# Reshaping a nanobody against Naegleria replication factor A protein 3

Target, replication factor A protein 3 from Naegleria: MNAEPVQQHQLLSHPYINGSTIPNYIGKDVTLIGNCASDVNGDTFAVLASDSSMITVYSNNIFNATMDELVMVRGQVESVGDGSFAIRANYIHRIPSSQVFDRNVFNEFINLAETSFRHLFYE

Starting nanobody: QVQLQESGGGLVQAGGSLRLSCAVSGITDNNYDAYWYRQAPGKQRELVAIISSSGSTYYADSAKGRFTISRDNTKNTVYLQMDNLKPEDTAVYYCNALYRRGQYWGQGTQVTVSS

Predicted starting complex, target first:
């Protein structure tokens, strides 16, 4: 067993991701913020990530998705087997439409956390 | 059993138009979200457009202003009208539906845009 820490994953617990970074986290817990890309009441729905990629979400419970609602999804990344990825969610939170979410700023944060400052956030 | 079948693909000159159809069978209450994706050779599949069960739409940046997604619930069919086509639109186009507890895919239809 490696005694040395992978402290940054534990510090953030659920790294923020979009479609470009999700492949780095297969089998790991992540946080996705994006807009619902479905209206269907079920335990599978779609989320449009901050980079406009589409990410499938498998929920533990039926989630009443509403198109364009901003949500925060936390869960484990799964490979779907066709080169795409999904999140098996253990937590989904609707963010009220009254809140402002800047996708470009969020994407810049994700990019910085993955490259220049990765050791401070994730490692 | 839910099934999706795409049609309307083919060869078209740059600047031309095509309309893709996605016939949906096995869903009788129209309560599904529908999606068009495309995949060019050697590239990852990418989202093109969304139409929700309530009729709300979304378009990828590459499609905005040129493509229109629509649905006809009386024919249980989803359409993608593609105008001002470019060689980079060449791909296999897939219809996808999200219905209750399942996600369903069609087999795809080839669109080839010649320069």
């Amino acid at each position: 067993m490696n005694a040395e820490p992978v402290q940054q994953h534990q510090l953030l617990s659920h790294p923020y991701i979009n479609g470009s970074t999700i492949p780095n986290y297969i089998g790991k817990d992540v946080t996705l913020i994006g807009n619902c890309a479905s209206d269907v009441n079920g335990d599978t729905f779609a989320v449009l990530a901050s980079d406009s990629s589409m990410i499938t979400v498998y929920s533990n419970n039926i989630f009443n998705a509403t198109m364009d609602e901003l949500v925060m999804v936390r869960g484990q990344v799964e490979s779907v087997g066709d080169g795409s990825f999904a999140i098996r969610a253990n937590y989904i939170h609707r963010i009220p439409s009254s809140q402002v979410f800047d996708r470009n700023v969020f994407n810049e944060f994700i990019n910085l956390a993955e490259t220049s400052f990765r050791h401070l956030f994730y490692e | 059993q839910v099934q999706l079948q795409e049609s309307g693909g083919g060869l078209v000159q740059a600047g031309g138009s095509l309309r893709l159809s996605c016939a949906v069978s096995g869903i009788t209450d129209n309560n599904y979200d529908a999606y068009w994706y495309r995949q060019a050779p050697g590239k990852q599949r990418e989202l093109v457009a969304i139409i929700s069960s309530s009729g709300s739409t979304y378009y990828a940046d590459s499609a905005k202003g040129r493509f229109t997604i629509s649905r006809d619930n009386t024919k249980n069919t989803v359409y993608l009208q593609m105008d001002n086509l470019k060689p980079e639109d060449t791909a296999v186009y897939y219809c996808n539906a999200l219905y209750r507890r399942g996600q369903y895919w069609g087999q795809g239809t080839q669109v080839t845009v010649s320069s």

The site combines strands and loops. The nanobody's CDR1 and CDR2 meet the target loop from A37 to V40, its Y35, Y37, L47 and I50 surround target M54, and CDR3 reaches target D43, T44 and F45. Numbering runs sequentially along each chain, without an antibody scheme, and every change is in the binder. All structures and outcomes are model predictions, untested by experiment.

## 1. Y35L

With Y35L, affinity will probably fall sharply. In CDR1, Y35 hydrogen-bonds to the backbone of target A37 and rests against target M54. Leucine has neither the hydroxyl nor the broad ring, and the model finds no convincing placement for the mutant.

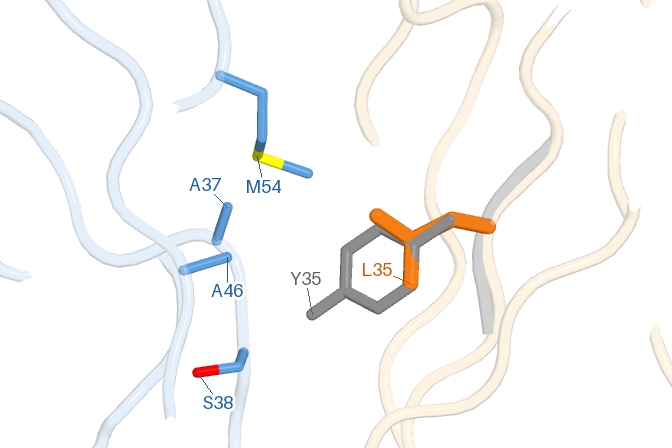
Y35L laid onto the earlier pose near target A37 and M54, with the old side chain gray, the new one orange and target residues blue. Each close-up shows one of several predicted models, with close polar atoms joined by dashes; only those that persist from model to model count as bonds in the text.

## 2. S54E

S54E is predicted to make the binder far less potent. This CDR2 serine hydrogen-bonds to target D39 through both backbone and side chain. Glutamate brings extra length and a negative charge to that carboxylate, which may be why no reliable pose emerges.

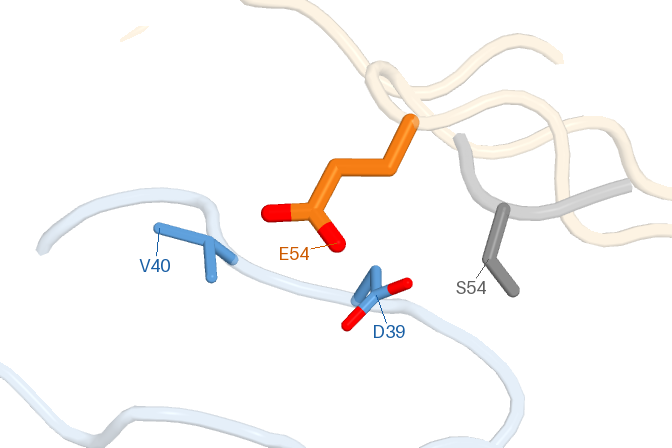
S54E beside target D39 and V40.

## 3. Y58R

Y58R is expected to outperform the starting design. The CDR2 tyrosine lies against target L48, whereas arginine reaches target M67 and forms a salt bridge with D68, a plausible source of the gain. The pose shifts: binder L47 takes over the L48 contact, Y37 bonds to the backbone of target S52, and D33 leaves target V40. This becomes the best design so far.

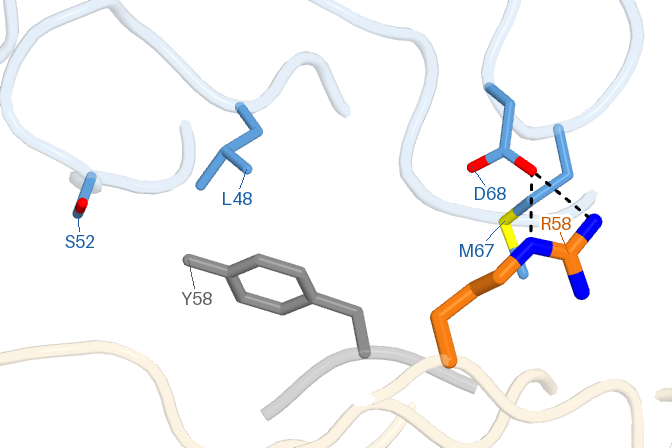
Y58R with target L48, S52, M67 and D68.

## 4. S54Y+R58W

Against the best design so far, S54Y+R58W loses heavily on predicted affinity. Y54 leans on target D39 without serine's hydrogen bonds, and neighboring binder S53 loses its bonds there too. W58 gives up the salt bridge and only grazes target M67 and D68. Either change could be responsible.

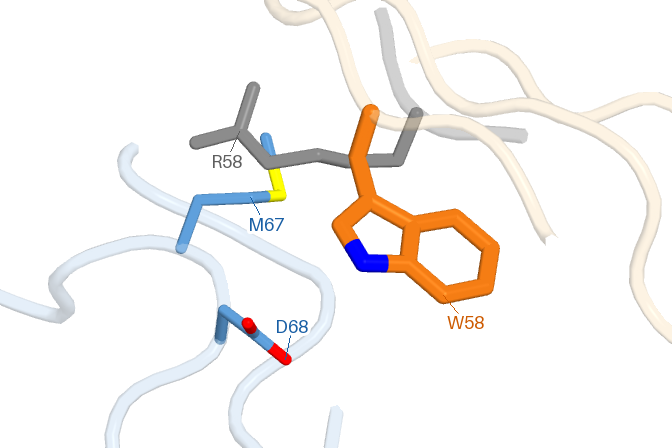
R58W beside target M67 and D68.

## 5. D33G+S52N

For D33G+S52N, the model expects binding to fall. Glycine removes a negative charge near target D39, but also CDR1's contact with target S38. N52 still hydrogen-bonds to D39, yet binder S53 and the S54 backbone let go of it, suggesting a disturbed CDR2 loop.

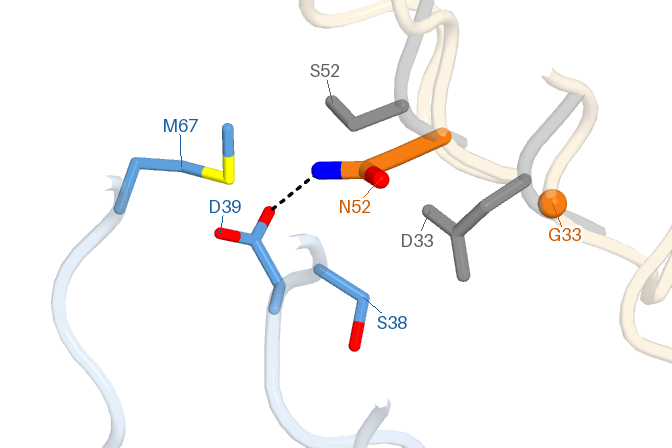
D33G and S52N near target S38, D39 and M67.

## 6. R101N

With R101N, affinity will probably drop steeply. In CDR3, R101 forms a salt bridge with target D43 and lies against target Y58. The shorter, neutral asparagine hardly reaches target D43 and T44, and the pose shifts, costing binder Y37 and L47 their contacts with target S52 and L48. Arginine's reach and charge may both help seat the binder.

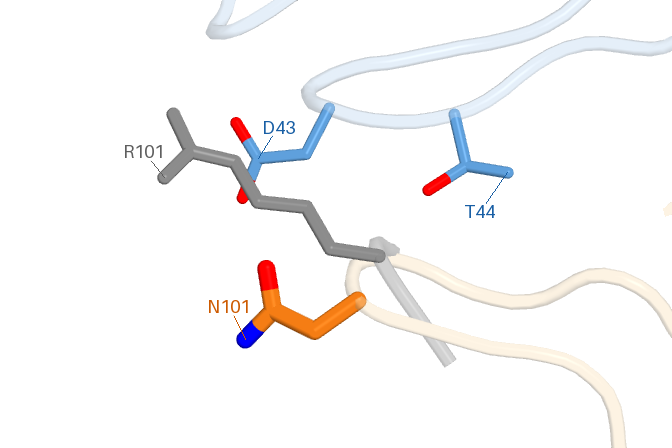
R101N near target D43 and T44, with the old binder laid onto the new pose.

## 7. Y35V+R101H

Y35V+R101H leaves a much weaker predicted binder. Valine still touches target M54 but cannot bond to the A37 backbone. Histidine trades the salt bridge with target D43 for a hydrogen bond to T44 and contacts with Y58 and V80. Binder S53 also releases target D39, and the new contacts apparently fail to compensate.

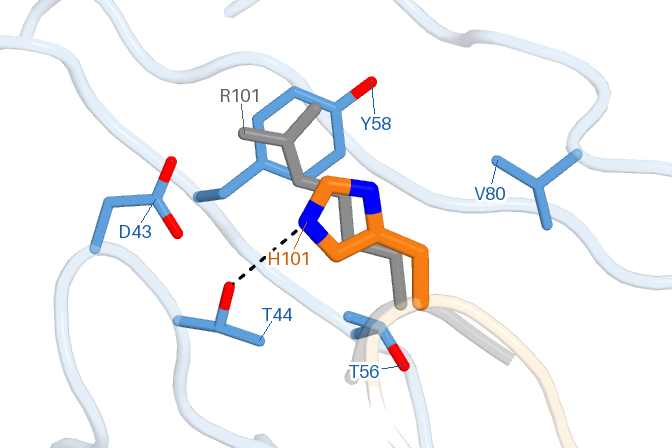
R101H among target D43, T44, Y58 and V80.

## 8. S52Y+S54D

S52Y+S54D is expected to perform far worse than the best design so far. Both serines hydrogen-bond to target D39, and without them the model cannot settle on a complex. A bulky ring and a like charge are each plausible obstacles beside that aspartate.

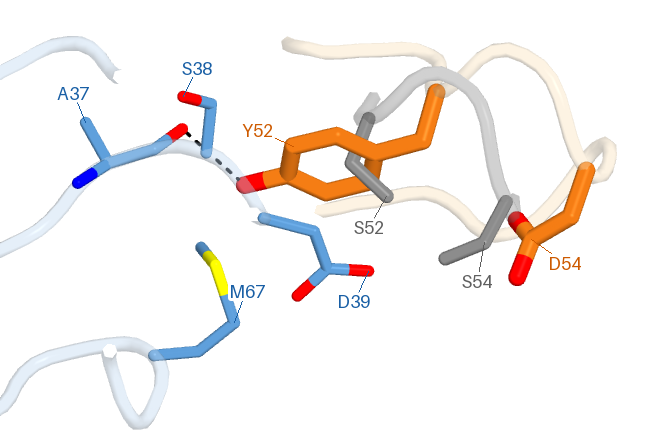
S52Y and S54D near target S38, D39 and M67.

## 9. S52N+R101Y

S52N+R101Y loses by a wide margin on computed affinity. It alters a hydrogen-bonding partner of target D39 and removes the charge that pairs with target D43. With no dependable pose, the two effects cannot be separated.

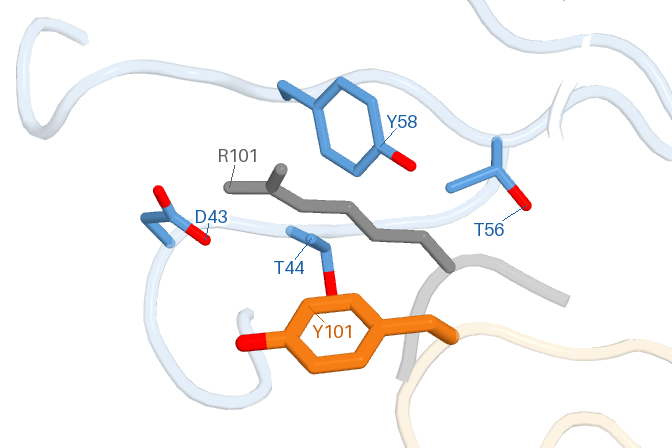
R101Y near target D43, T44 and Y58.

## 10. D33E+I50D

For D33E+I50D, the model expects binding to fall a long way, and its placement of the binder is uncertain. Glutamate lengthens an acid already close to target D39. Aspartate replaces the CDR2 isoleucine lying against target M67, and burying a charge there would probably be costly.

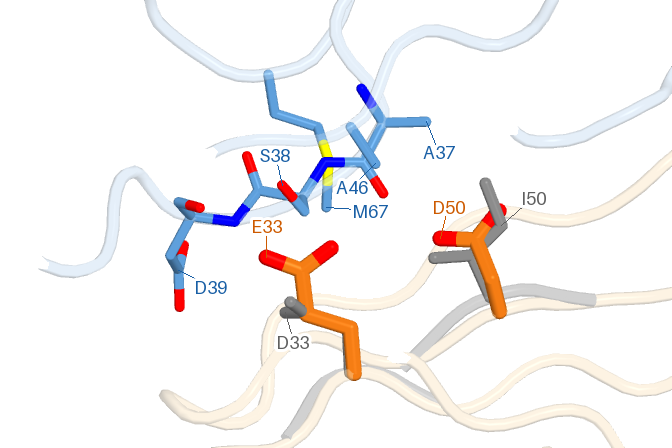
D33E and I50D laid onto the earlier pose near target S38, D39 and M67.

## 11. S54E

With S54E, now on the R58 background, affinity will probably fall sharply again. Serine's hydrogen bonds to target D39 give way to an unresolved pose, so the distant salt bridge does not appear to rescue an acid here.

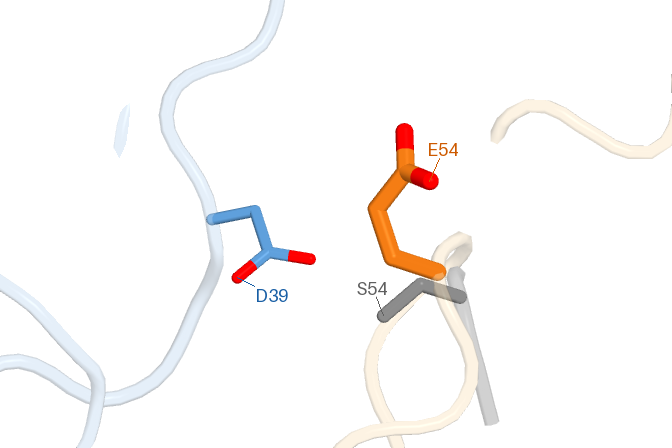
S54E beside target D39.

## 12. S53E

S53E is predicted to make the binder less potent. Serine bonds to target D39 through backbone and side chain, whereas glutamate loses both bonds and leaves a like charge nearby. The penalty is milder than at position 54.

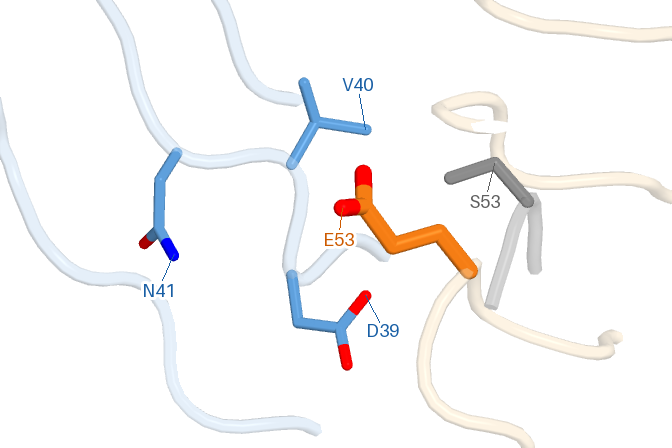
S53E near target D39, V40 and N41.

## 13. Y35W+S53E

Y35W+S53E is expected to outperform the best design so far, and both changes carry forward. Tryptophan keeps the contact with target M54 but drops the bond to A37. E53, though still close to the charge of target D39, now bonds to it through the backbone and also hydrogen-bonds to target N41. Binder I50 gains contact with target M54, and L98 with T44 and F45.

Since S53E alone is unfavorable, W35 makes the difference here, perhaps by seating the interface better. That suggests a large aromatic ring matters more at 35 than the hydroxyl.

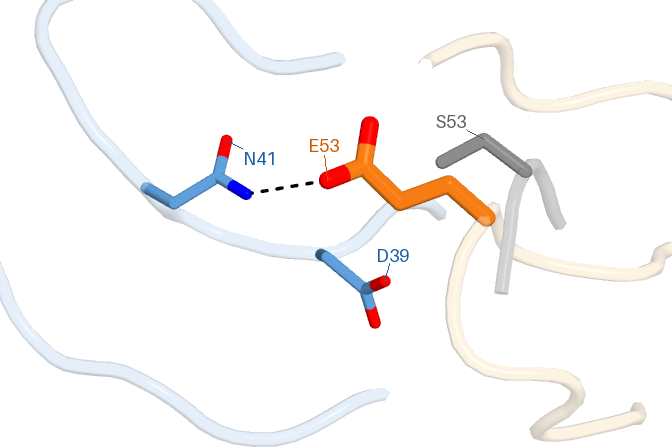
S53E with target D39 and N41.

## 14. S56L+R101V

S56L+R101V loses badly on predicted affinity and yields no trustworthy pose. Leucine adds bulk where CDR2 meets target M67. Valine cannot reproduce arginine's salt bridge with target D43 and is probably too short to lie along target Y58. Escaping the like charge of target R88 seems little compensation.

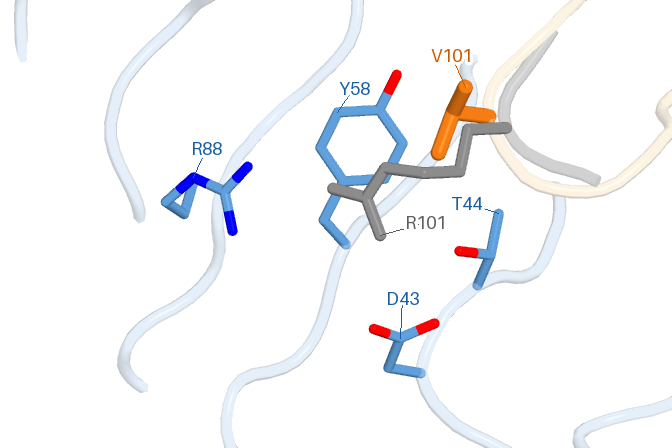
R101V laid onto the earlier pose near target D43, Y58 and R88.

## 15. S54T+R58A

For S54T+R58A, the model expects a steep fall in binding and gives no clear pose. Threonine keeps a hydroxyl but adds a branch beside target D39. Alanine removes the salt bridge with target D68, along with a like charge near target R103. The pairing leaves open whether threonine alone would be tolerated.

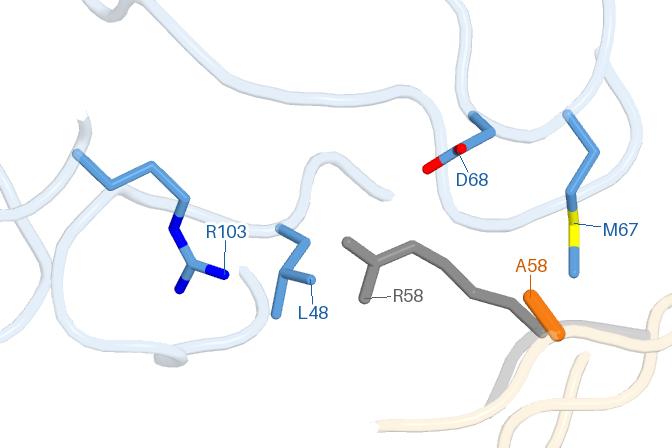
R58A laid onto the earlier pose near target M67, D68 and R103.

## 16. S52G+G102L

With S52G+G102L, affinity will probably increase, and both changes are kept. Glycine gives up serine's contact with target S38 and its bond to D39, while binder G55 gains a backbone bond to D39 and E53 moves away from that charge toward target V40. Binder D33 now bonds to target S38. In CDR3, L102 merely brushes target V80 and D82, where glycine had no steady partner. A more adaptable CDR2 could explain the gain, but neither change is tested alone.

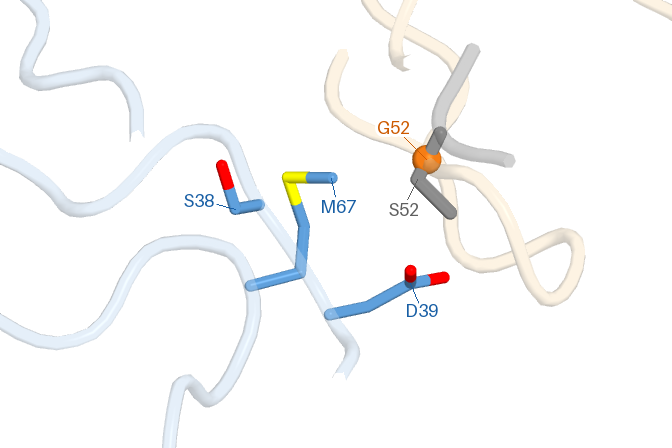
S52G near target S38, D39 and M67.

## 17. D33L+E53S

D33L+E53S gives a less potent predicted binder. Leucine touches target A37 and S38 but cannot keep aspartate's hydrogen bond to S38. S53 makes only glancing contact with target D39 and V40, and binder G55 and S56 lose their backbone bonds to D39. Removing both acids apparently does not repay the lost bonding.

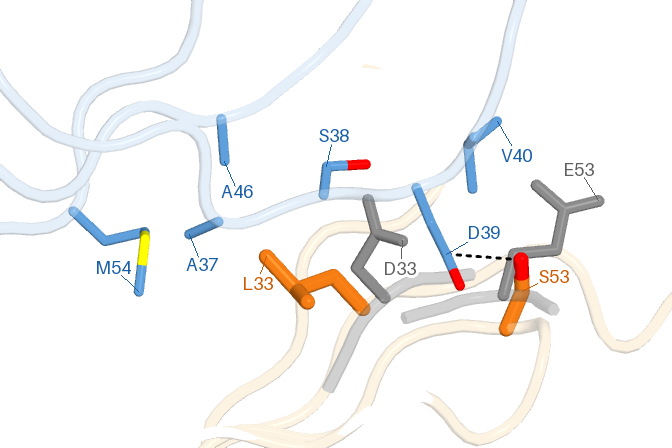
D33L and E53S near target A37, S38, D39 and V40.

## What this target wants from a binder

The best design overall is mutant 16, carrying Y35W+S52G+S53E+Y58R+G102L. Its interface is modelled confidently, and it is predicted to bind far better than the start.

Final sequence: QVQLQESGGGLVQAGGSLRLSCAVSGITDNNYDAWWYRQAPGKQRELVAIIGESGSTRYADSAKGRFTISRDNTKNTVYLQMDNLKPEDTAVYYCNALYRRLQYWGQGTQVTVSS

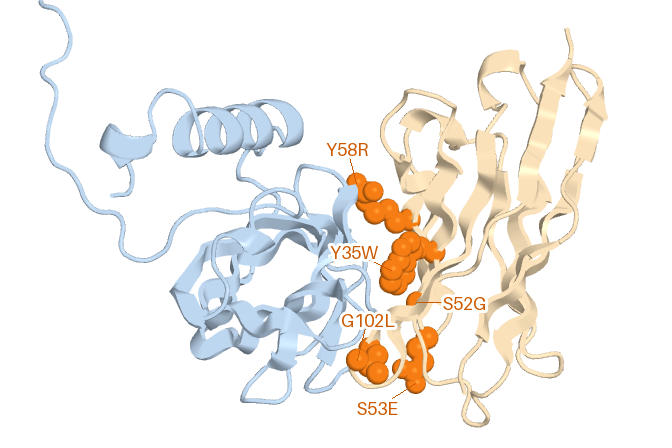
The final complex, with the target pale blue, the binder pale orange and side chains that differ from the start as orange spheres.

The predictions favor a CDR2 that surrounds target D39 with hydrogen bonds, from the backbone of binder residues 53 to 56 and the serines at 54 and 56. Glycine at 52 and glutamate at 53 fit, though each succeeds only alongside another change, and binder D33 adds a bond to target S38.

Around target M54 and M67, they favor a large aromatic at binder 35 and a hydrophobic I50, with framework Y37 bonding to the target backbone and L47 against target L48. Arginine suits position 58, opposite target D68. Every mutant replacing R101 fares far worse, although in the final pose it engages target T44 and Y58 without the D43 salt bridge, so charge alone may not explain its value. Binder L98 covers target F45 and A46, and Q103 bonds to target T56.

The predictions argue against an acid at 54, a smaller aliphatic residue at 35 and the loss of either arginine. Bulk at 52 or 54 and charge at 50 also look risky, though that evidence comes only from paired changes.